Mutating a minibinder against a Rathayibacter ribonuclease domain-containing protein

The target was a ribonuclease domain-containing protein from Rathayibacter.

Target sequence: MPERPTTLLERLDTTGEKFPNIRGGQTYDNRPEEGYMFLPTARSDGSPISYKEYDLYPKVPGQKRGLERLVTGDDGSAYYTSDHYHNFIQIRGEQ

Starting binder sequence: MDSHEIKKLEKQLDSLDNQFDIIDALESYVEQALKSASSSDWNKAALKMLQKILKIIERDLEKEYRRLFRKLFKKKAKSEMKKKNKKQ

Predicted starting complex, target first:
Amino acid sequence: MPERPTTLLERLDTTGEKFPNIRGGQTYDNRPEEGYMFLPTARSDGSPISYKEYDLYPKVPGQKRGLERLVTGDDGSAYYTSDHYHNFIQIRGEQ
Amino acid sequence: MDSHEIKKLEKQLDSLDNQFDIIDALESYVEQALKSASSSDWNKAALKMLQKILKIIERDLEKEYRRLFRKLFKKKAKSEMKKKNKKQ
Repeated sequence: MPERPTTLLERLDTTGEKFPNIRGGQTYDNRPEEGYMFLPTARSDGSPISYKEYDLYPKVPGQKRGLERLVTGDDGSAYYTSDHYHNFIQIRGEQ
Repeated sequence: MDSHEIKKLEKQLDSLDNQFDIIDALESYVEQALKSASSSDWNKAALKMLQKILKIIERDLEKEYRRLFRKLFKKKAKSEMKKKNKKQ
């Protein structure tokens, strides 16, 4: 796993802000869909988790949009994908 | 046949990539114009409406991109499985 997702997560933790001029901060719709890895829907106490998604790189005009994303839960969890939500590496669990 | 369908999906995703470029440029322009606008400028209301419209378009592009990419991912996975079986 590259360092850039962890760098973004630390920035979000300390400042509440994503990388400037890069898409992100919108709700990620975590639903059971074939081909996508399903993330936890509830905290250990049973309350629901909401997720946000962030691109890691700016879109470069004339180039394909990158597939890498950071996905953060409001339970403090964080995940990295390099294949557009099909597989995730957990960065950290519920906090 | 699978190769033809994969190439078709890749062309559709390339088209969406170009549309993201256009939306990004428009969003950047509108954001800069809003920073320059006075609070009583009627152009400011029009710029805010355009910004909302661009967000709706962006959301729809994102949904379509996810849909097409999922199809491409599945077809590439099936194609790789067929190649693996032929190596035996």

All structures and binding outcomes here were computed, not measured.

The first mutant was D17K. Binder Asp17, in the first helix, lay against target Lys59 and Lys64 and hydrogen-bonded to the Arg65 backbone. The mutation impaired predicted binding relative to the incumbent, the starting design. No reliable placement emerged, probably because lysine brought positive charge to an already basic patch.

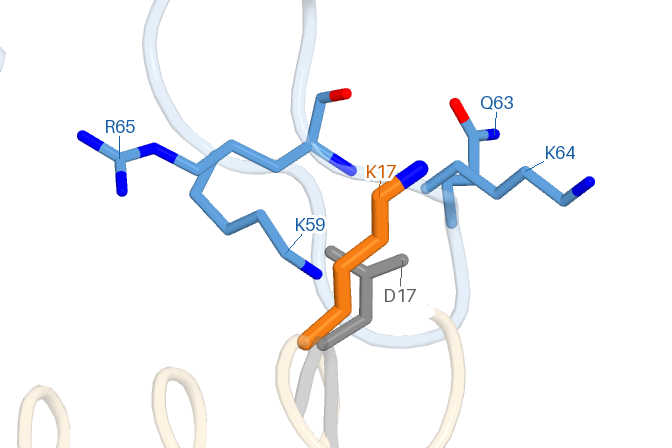
D17K overlaid on the earlier pose near target Lys59, Lys64 and Arg65, with the old side chain gray, the new one orange and target residues blue. Throughout, dashed lines are the polar contacts of just the one model drawn; the text goes by what most predictions agree on, which may be fewer bonds.

E62D shortened binder Glu62, a second-helix residue that formed a salt bridge with target Arg65 but sat near the like-charged Glu53. Following the mutation, the binder was expected to hold about as tightly as the incumbent, which stayed. Aspartate kept the bridge and hydrogen-bonded to target Gln26, suggesting that the shorter reach sufficed.

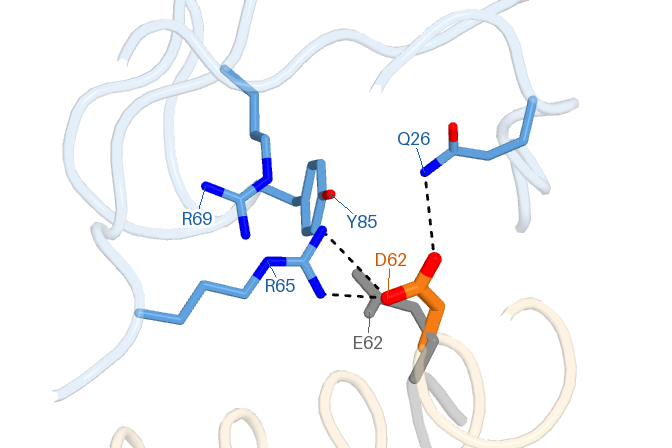
E62D with target Gln26 and Arg65.

D21K replaced binder Asp21, which paired with target Lys59, touched Pro61 and hydrogen-bonded to the Gly62 backbone. Set against the incumbent, its predicted binding was inferior. The docking became uncertain, plausibly because attraction to Lys59 had turned into repulsion.

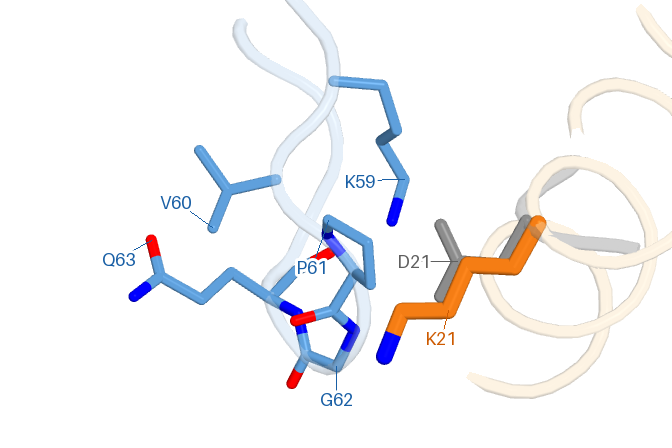
D21K overlaid on the earlier pose near target Lys59, Pro61 and Gly62.

E62A removed the binder carboxylate that lay near target Glu53 and bridged to Arg65. This weakened modelled binding, and no dependable arrangement was found. Alanine may have given up the bridge without supplying another contact.

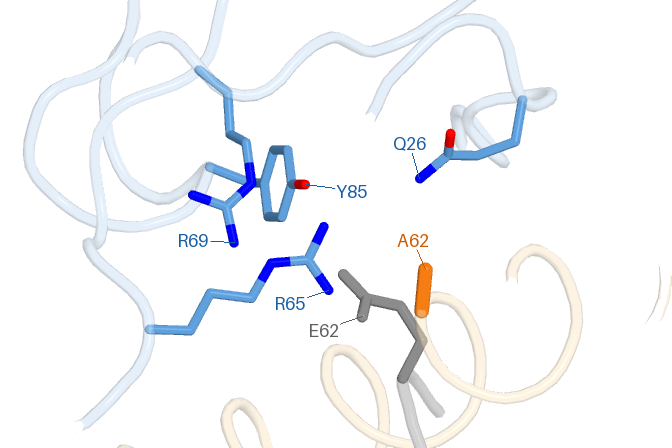
E62A with target Gln26 and Arg65.

R66F changed binder Arg66, which nestled among target Tyr28, Tyr36, His84 and Tyr85 and made a backbone hydrogen bond with Tyr36. After this mutation, looser binding was predicted. The binder could not be placed with confidence; a rigid, uncharged ring perhaps fitted these aromatics less well than a long, flexible cation.

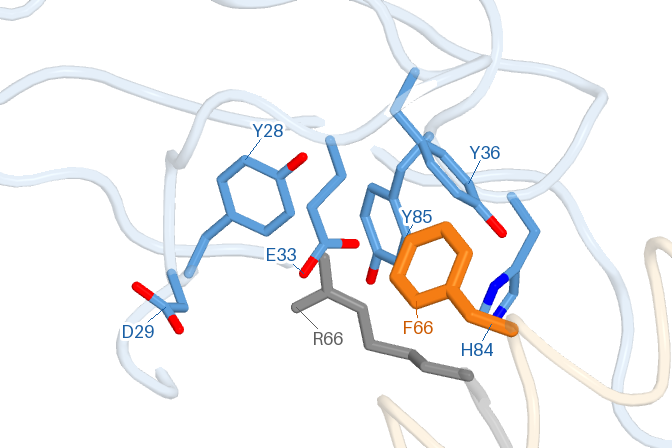
R66F with target Tyr28, Tyr36, His84 and Tyr85.

E62P put proline in place of binder Glu62, the salt-bridge partner of target Arg65. Its computed binding was indistinguishable from that of the incumbent, which was retained. Proline rested against target Arg23 and Gln26, while binder Arg66 gained a salt bridge to Glu53 and lost its backbone bond to Tyr36. Acidity was therefore dispensable at 62. Both tolerated replacements reached Gln26, which may explain why they fared better than alanine.

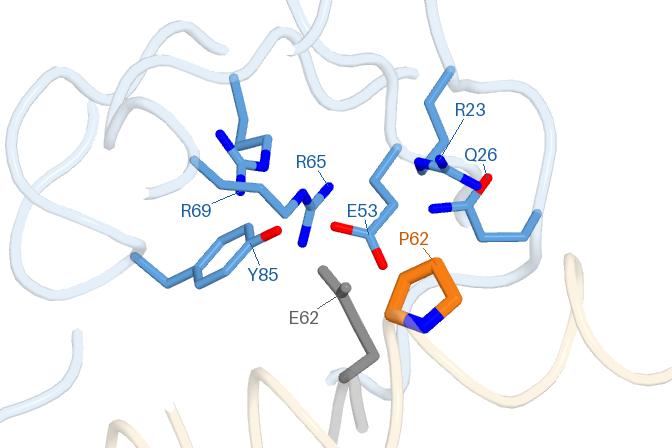
E62P with target Arg23, Gln26, Glu53 and Arg65.

D17V exchanged binder Asp17, beside target Lys59, Lys64 and Arg65, for a branched hydrocarbon. It reduced predicted binding and left the complex poorly defined. With neutral and positive replacements both unfavorable, the carboxylate itself seemed to matter.

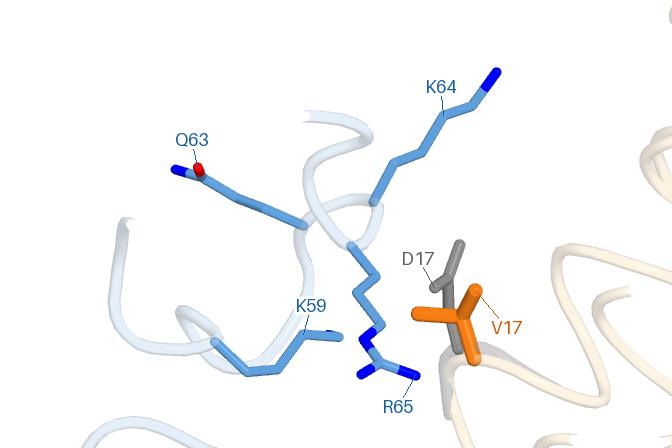
D17V overlaid on the earlier pose near target Lys59, Lys64 and Arg65.

D24G removed the side chain of binder Asp24, which formed a salt bridge with target Arg23. The binder was then expected to bind about as tightly as before, and the incumbent stood. Glycine made no lasting contact, but binder Glu62 now touched Arg23 and hydrogen-bonded to His84, possibly offsetting the loss.

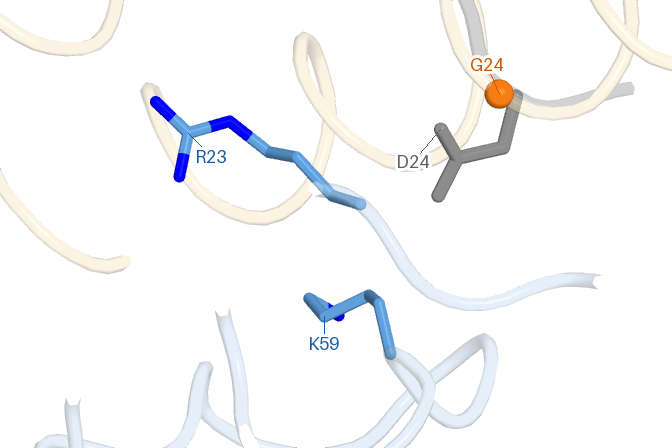
D24G with target Arg23 and Lys59.

E27D shortened binder Glu27, which only grazed target Arg23. In the predicted comparison it was level with the incumbent and was not kept. Aspartate made the same glancing contact, so little seemed to depend on side-chain length here.

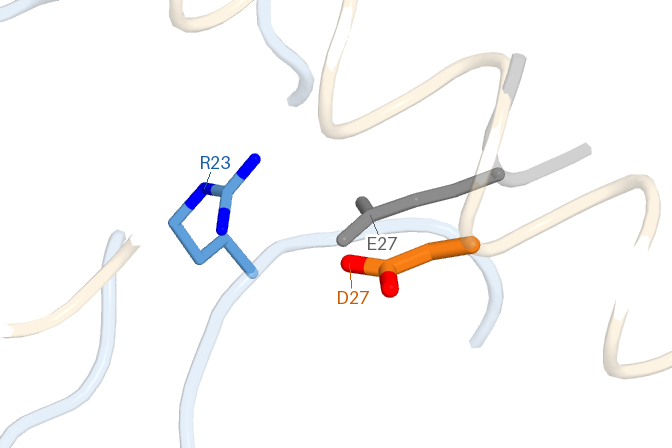
E27D with target Arg23.

F20I replaced binder Phe20, whose ring lay against target Arg23 and Arg65. It greatly improved predicted binding and became the incumbent. Isoleucine touched only Arg23. Binder Asp17 left Lys64 and the Arg65 backbone, gaining salt bridges to Arg23 and Lys59 and a backbone hydrogen bond with Arg23. The smaller hydrophobic side chain apparently let the first helix settle where that acid was better paired.

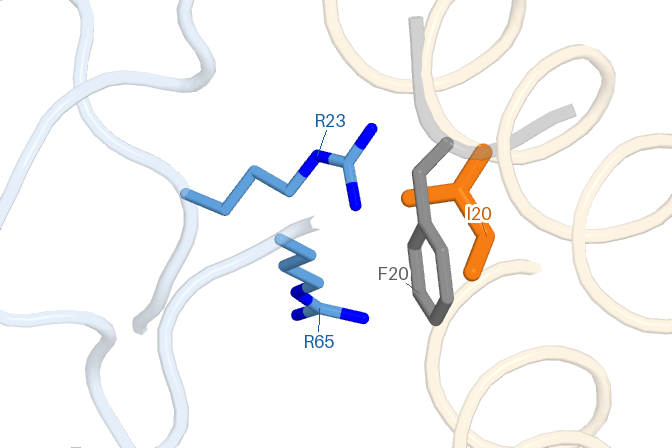
F20I with target Arg23 and Arg65, the old binder overlaid on the new pose.

I20N made binder Ile20, resting on target Arg23, polar. Following this mutation, binding was expected to be far weaker. Asparagine hydrogen-bonded to Arg23 and touched Arg65, while binder Asp17 lost its new salt bridges and returned to Lys64 and the Arg65 backbone. Since phenylalanine had given a similar arrangement, the favorable one seemed to need a side chain both compact and nonpolar.

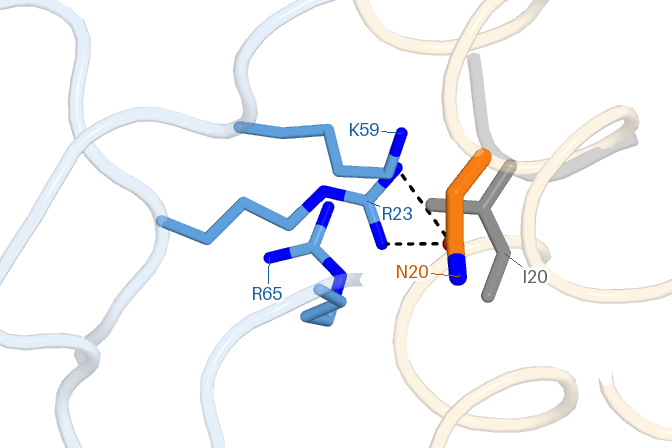
I20N with target Arg23, Lys59 and Arg65, the old binder overlaid on the new pose.

A77R lengthened binder Ala77, a second-helix residue with no persistent target contact. Against the incumbent, its modelled binding was far superior, and it took over, carrying F20I with it. Arg77 made no persistent contact either. Elsewhere, binder Arg67 reached target Glu33, binder Arg70 gained a backbone hydrogen bond with Tyr36, and binder Lys63 no longer crowded the like-charged target Arg31. The effect looked indirect, and the contacts did not reveal its cause.

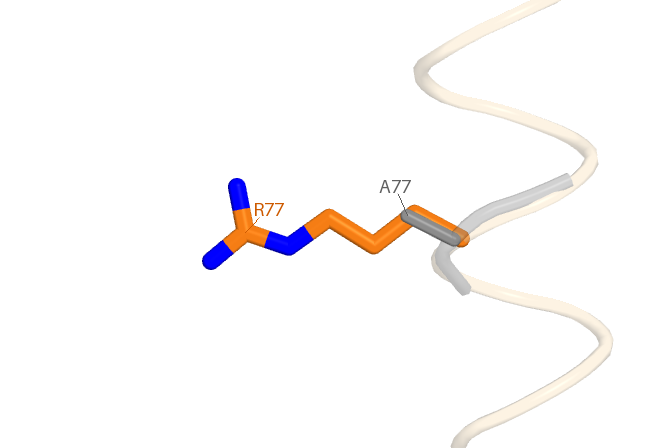
A77R, with no target residue close enough to be drawn.

R66K altered binder Arg66, which by now bridged to target Glu53 as well as contacting Tyr28, Tyr36, His84 and Tyr85. It sharply impaired predicted binding. Lysine stayed among the aromatics and hydrogen-bonded to Tyr28, but the Glu53 bridge disappeared, and binder Lys63 again approached target Arg31. Taken with the phenylalanine result, this suggested a need for arginine's flat, charged guanidinium group.

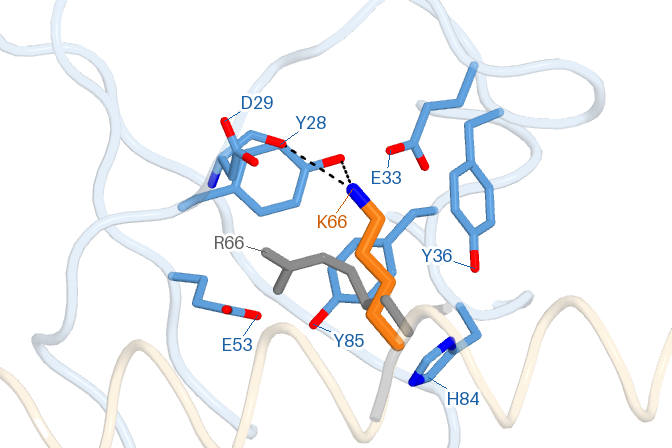
R66K with target Tyr28, Tyr36, Glu53, His84 and Tyr85.

S28N changed binder Ser28, which had no regular contact with the target. Afterward, expected binding was about the same, and the incumbent remained. Asparagine merely brushed target Asn21, probably too lightly to matter.

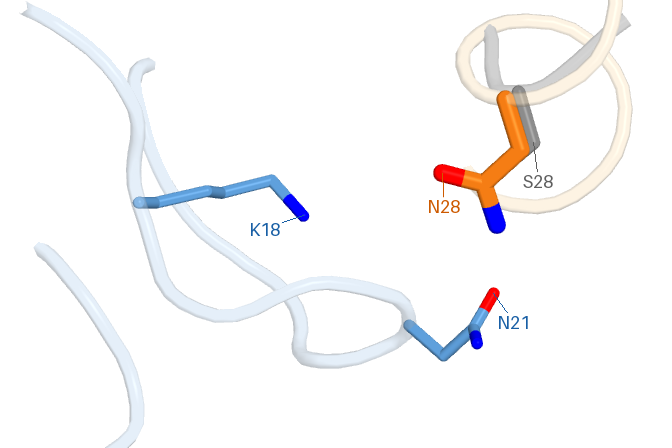
S28N with target Lys18 and Asn21.

K76E reversed the charge of binder Lys76, which sat near the similarly positive target Lys64. Compared with the incumbent, its computed binding was far inferior. Glutamate found no stable partner, and the contacts of binder Arg67 with target Glu33 and of binder Arg70 with the Tyr36 backbone were lost. As this undid what A77R had brought, positive charge in this stretch may have helped position the helix.

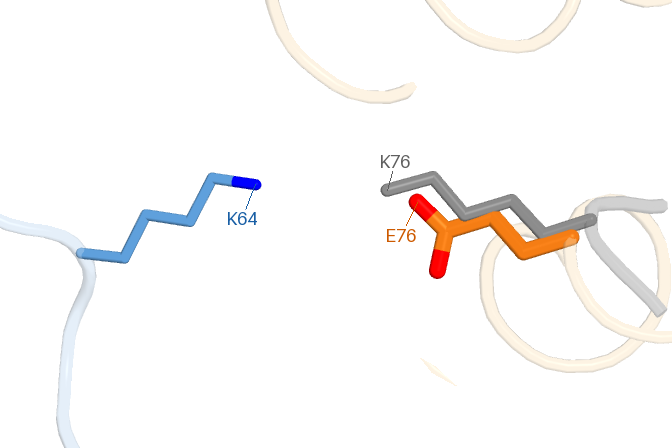
K76E with target Lys64.

F69L replaced binder Phe69, which lay across target Leu67 and His84. The mutation greatly reduced predicted binding. Leucine kept His84 but lost Leu67, while binder Tyr65 parted from His84 and binder Arg66 lost its backbone bond to Tyr36. The broad ring was probably needed to span the patch and steady its neighbors.

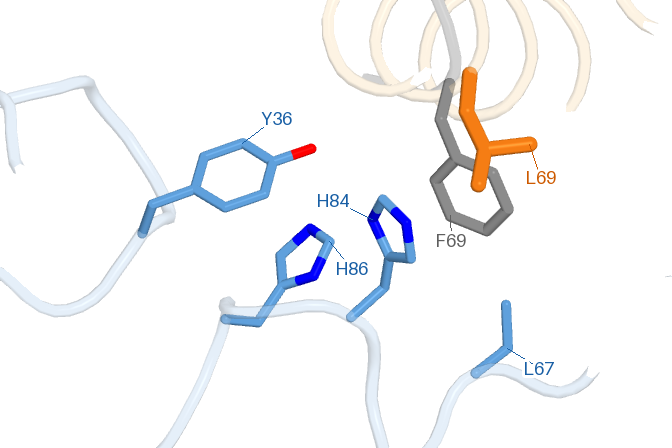
F69L with target Tyr36, Leu67, His84 and His86.

Y65D substituted an acid for binder Tyr65, which leaned on target His84. With this change, the binder was predicted to hold far less tightly. Aspartate only skimmed target Arg65 and His84, and binder Lys55 lost touch with Gly25 and Gln26. A short carboxylate evidently could not replace the ring's surface.

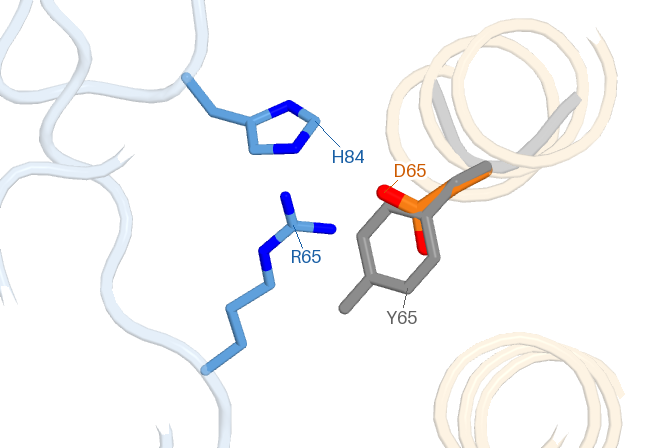
Y65D with target Arg65 and His84.

E58D shortened binder Glu58, which in the incumbent lay against target Gln26. Its modelled binding proved far inferior, with no trustworthy placement on the target. Glutamate's extra reach may have mattered, though that contact alone hardly explained so large a loss.

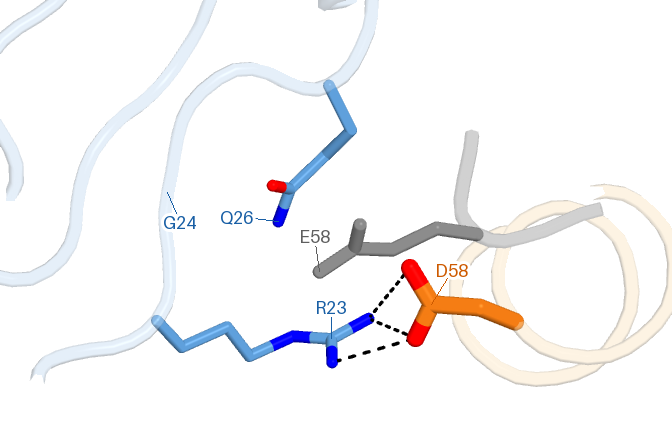
E58D with target Arg23, Gly24 and Gln26.

The best design overall carried F20I and A77R. It had a confidently modelled interface and was predicted to bind far better than the starting design.

Final binder sequence: MDSHEIKKLEKQLDSLDNQIDIIDALESYVEQALKSASSSDWNKAALKMLQKILKIIERDLEKEYRRLFRKLFKKKRKSEMKKKNKKQ

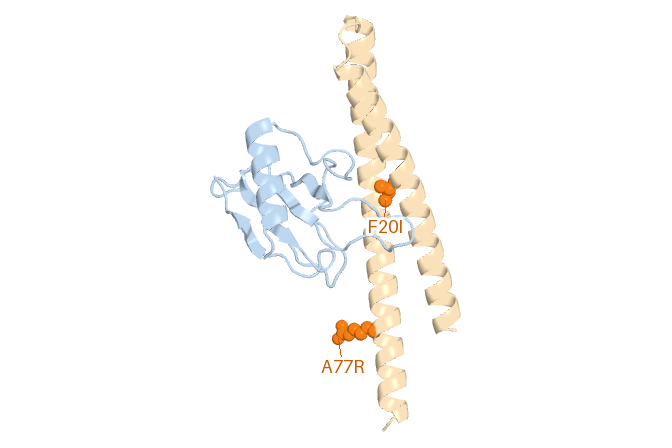
The final complex, with the target pale blue, the binder pale orange and the side chains changed from the start as orange spheres.

On the binder's first helix, the predictions favored acids at 17 and 21, facing the basic patch around target Arg23 and Lys59, and a compact hydrophobic isoleucine at 20 against Arg23. Lysine at 17 or 21, valine at 17, and phenylalanine or asparagine at 20 were disfavored. Positions 24, 27 and 28 tolerated the single changes tried.

On the second helix, they favored arginine at 66, among the target's aromatics and paired with Glu53, flanked by rings at 65 and 69 covering target His84 and Leu67. Glutamate was preferred to aspartate at 58, while 62 accepted either acid or proline, but not alanine. Basic residues at 76 and 77 were favored despite lacking attractive contacts of their own. Binder Lys55, Arg59, Lys63, Arg67, Arg70 and Phe73 also lined the interface but were never varied. The changes to avoid here were shrinking the rings, exchanging Arg66 even for lysine, and making 76 acidic.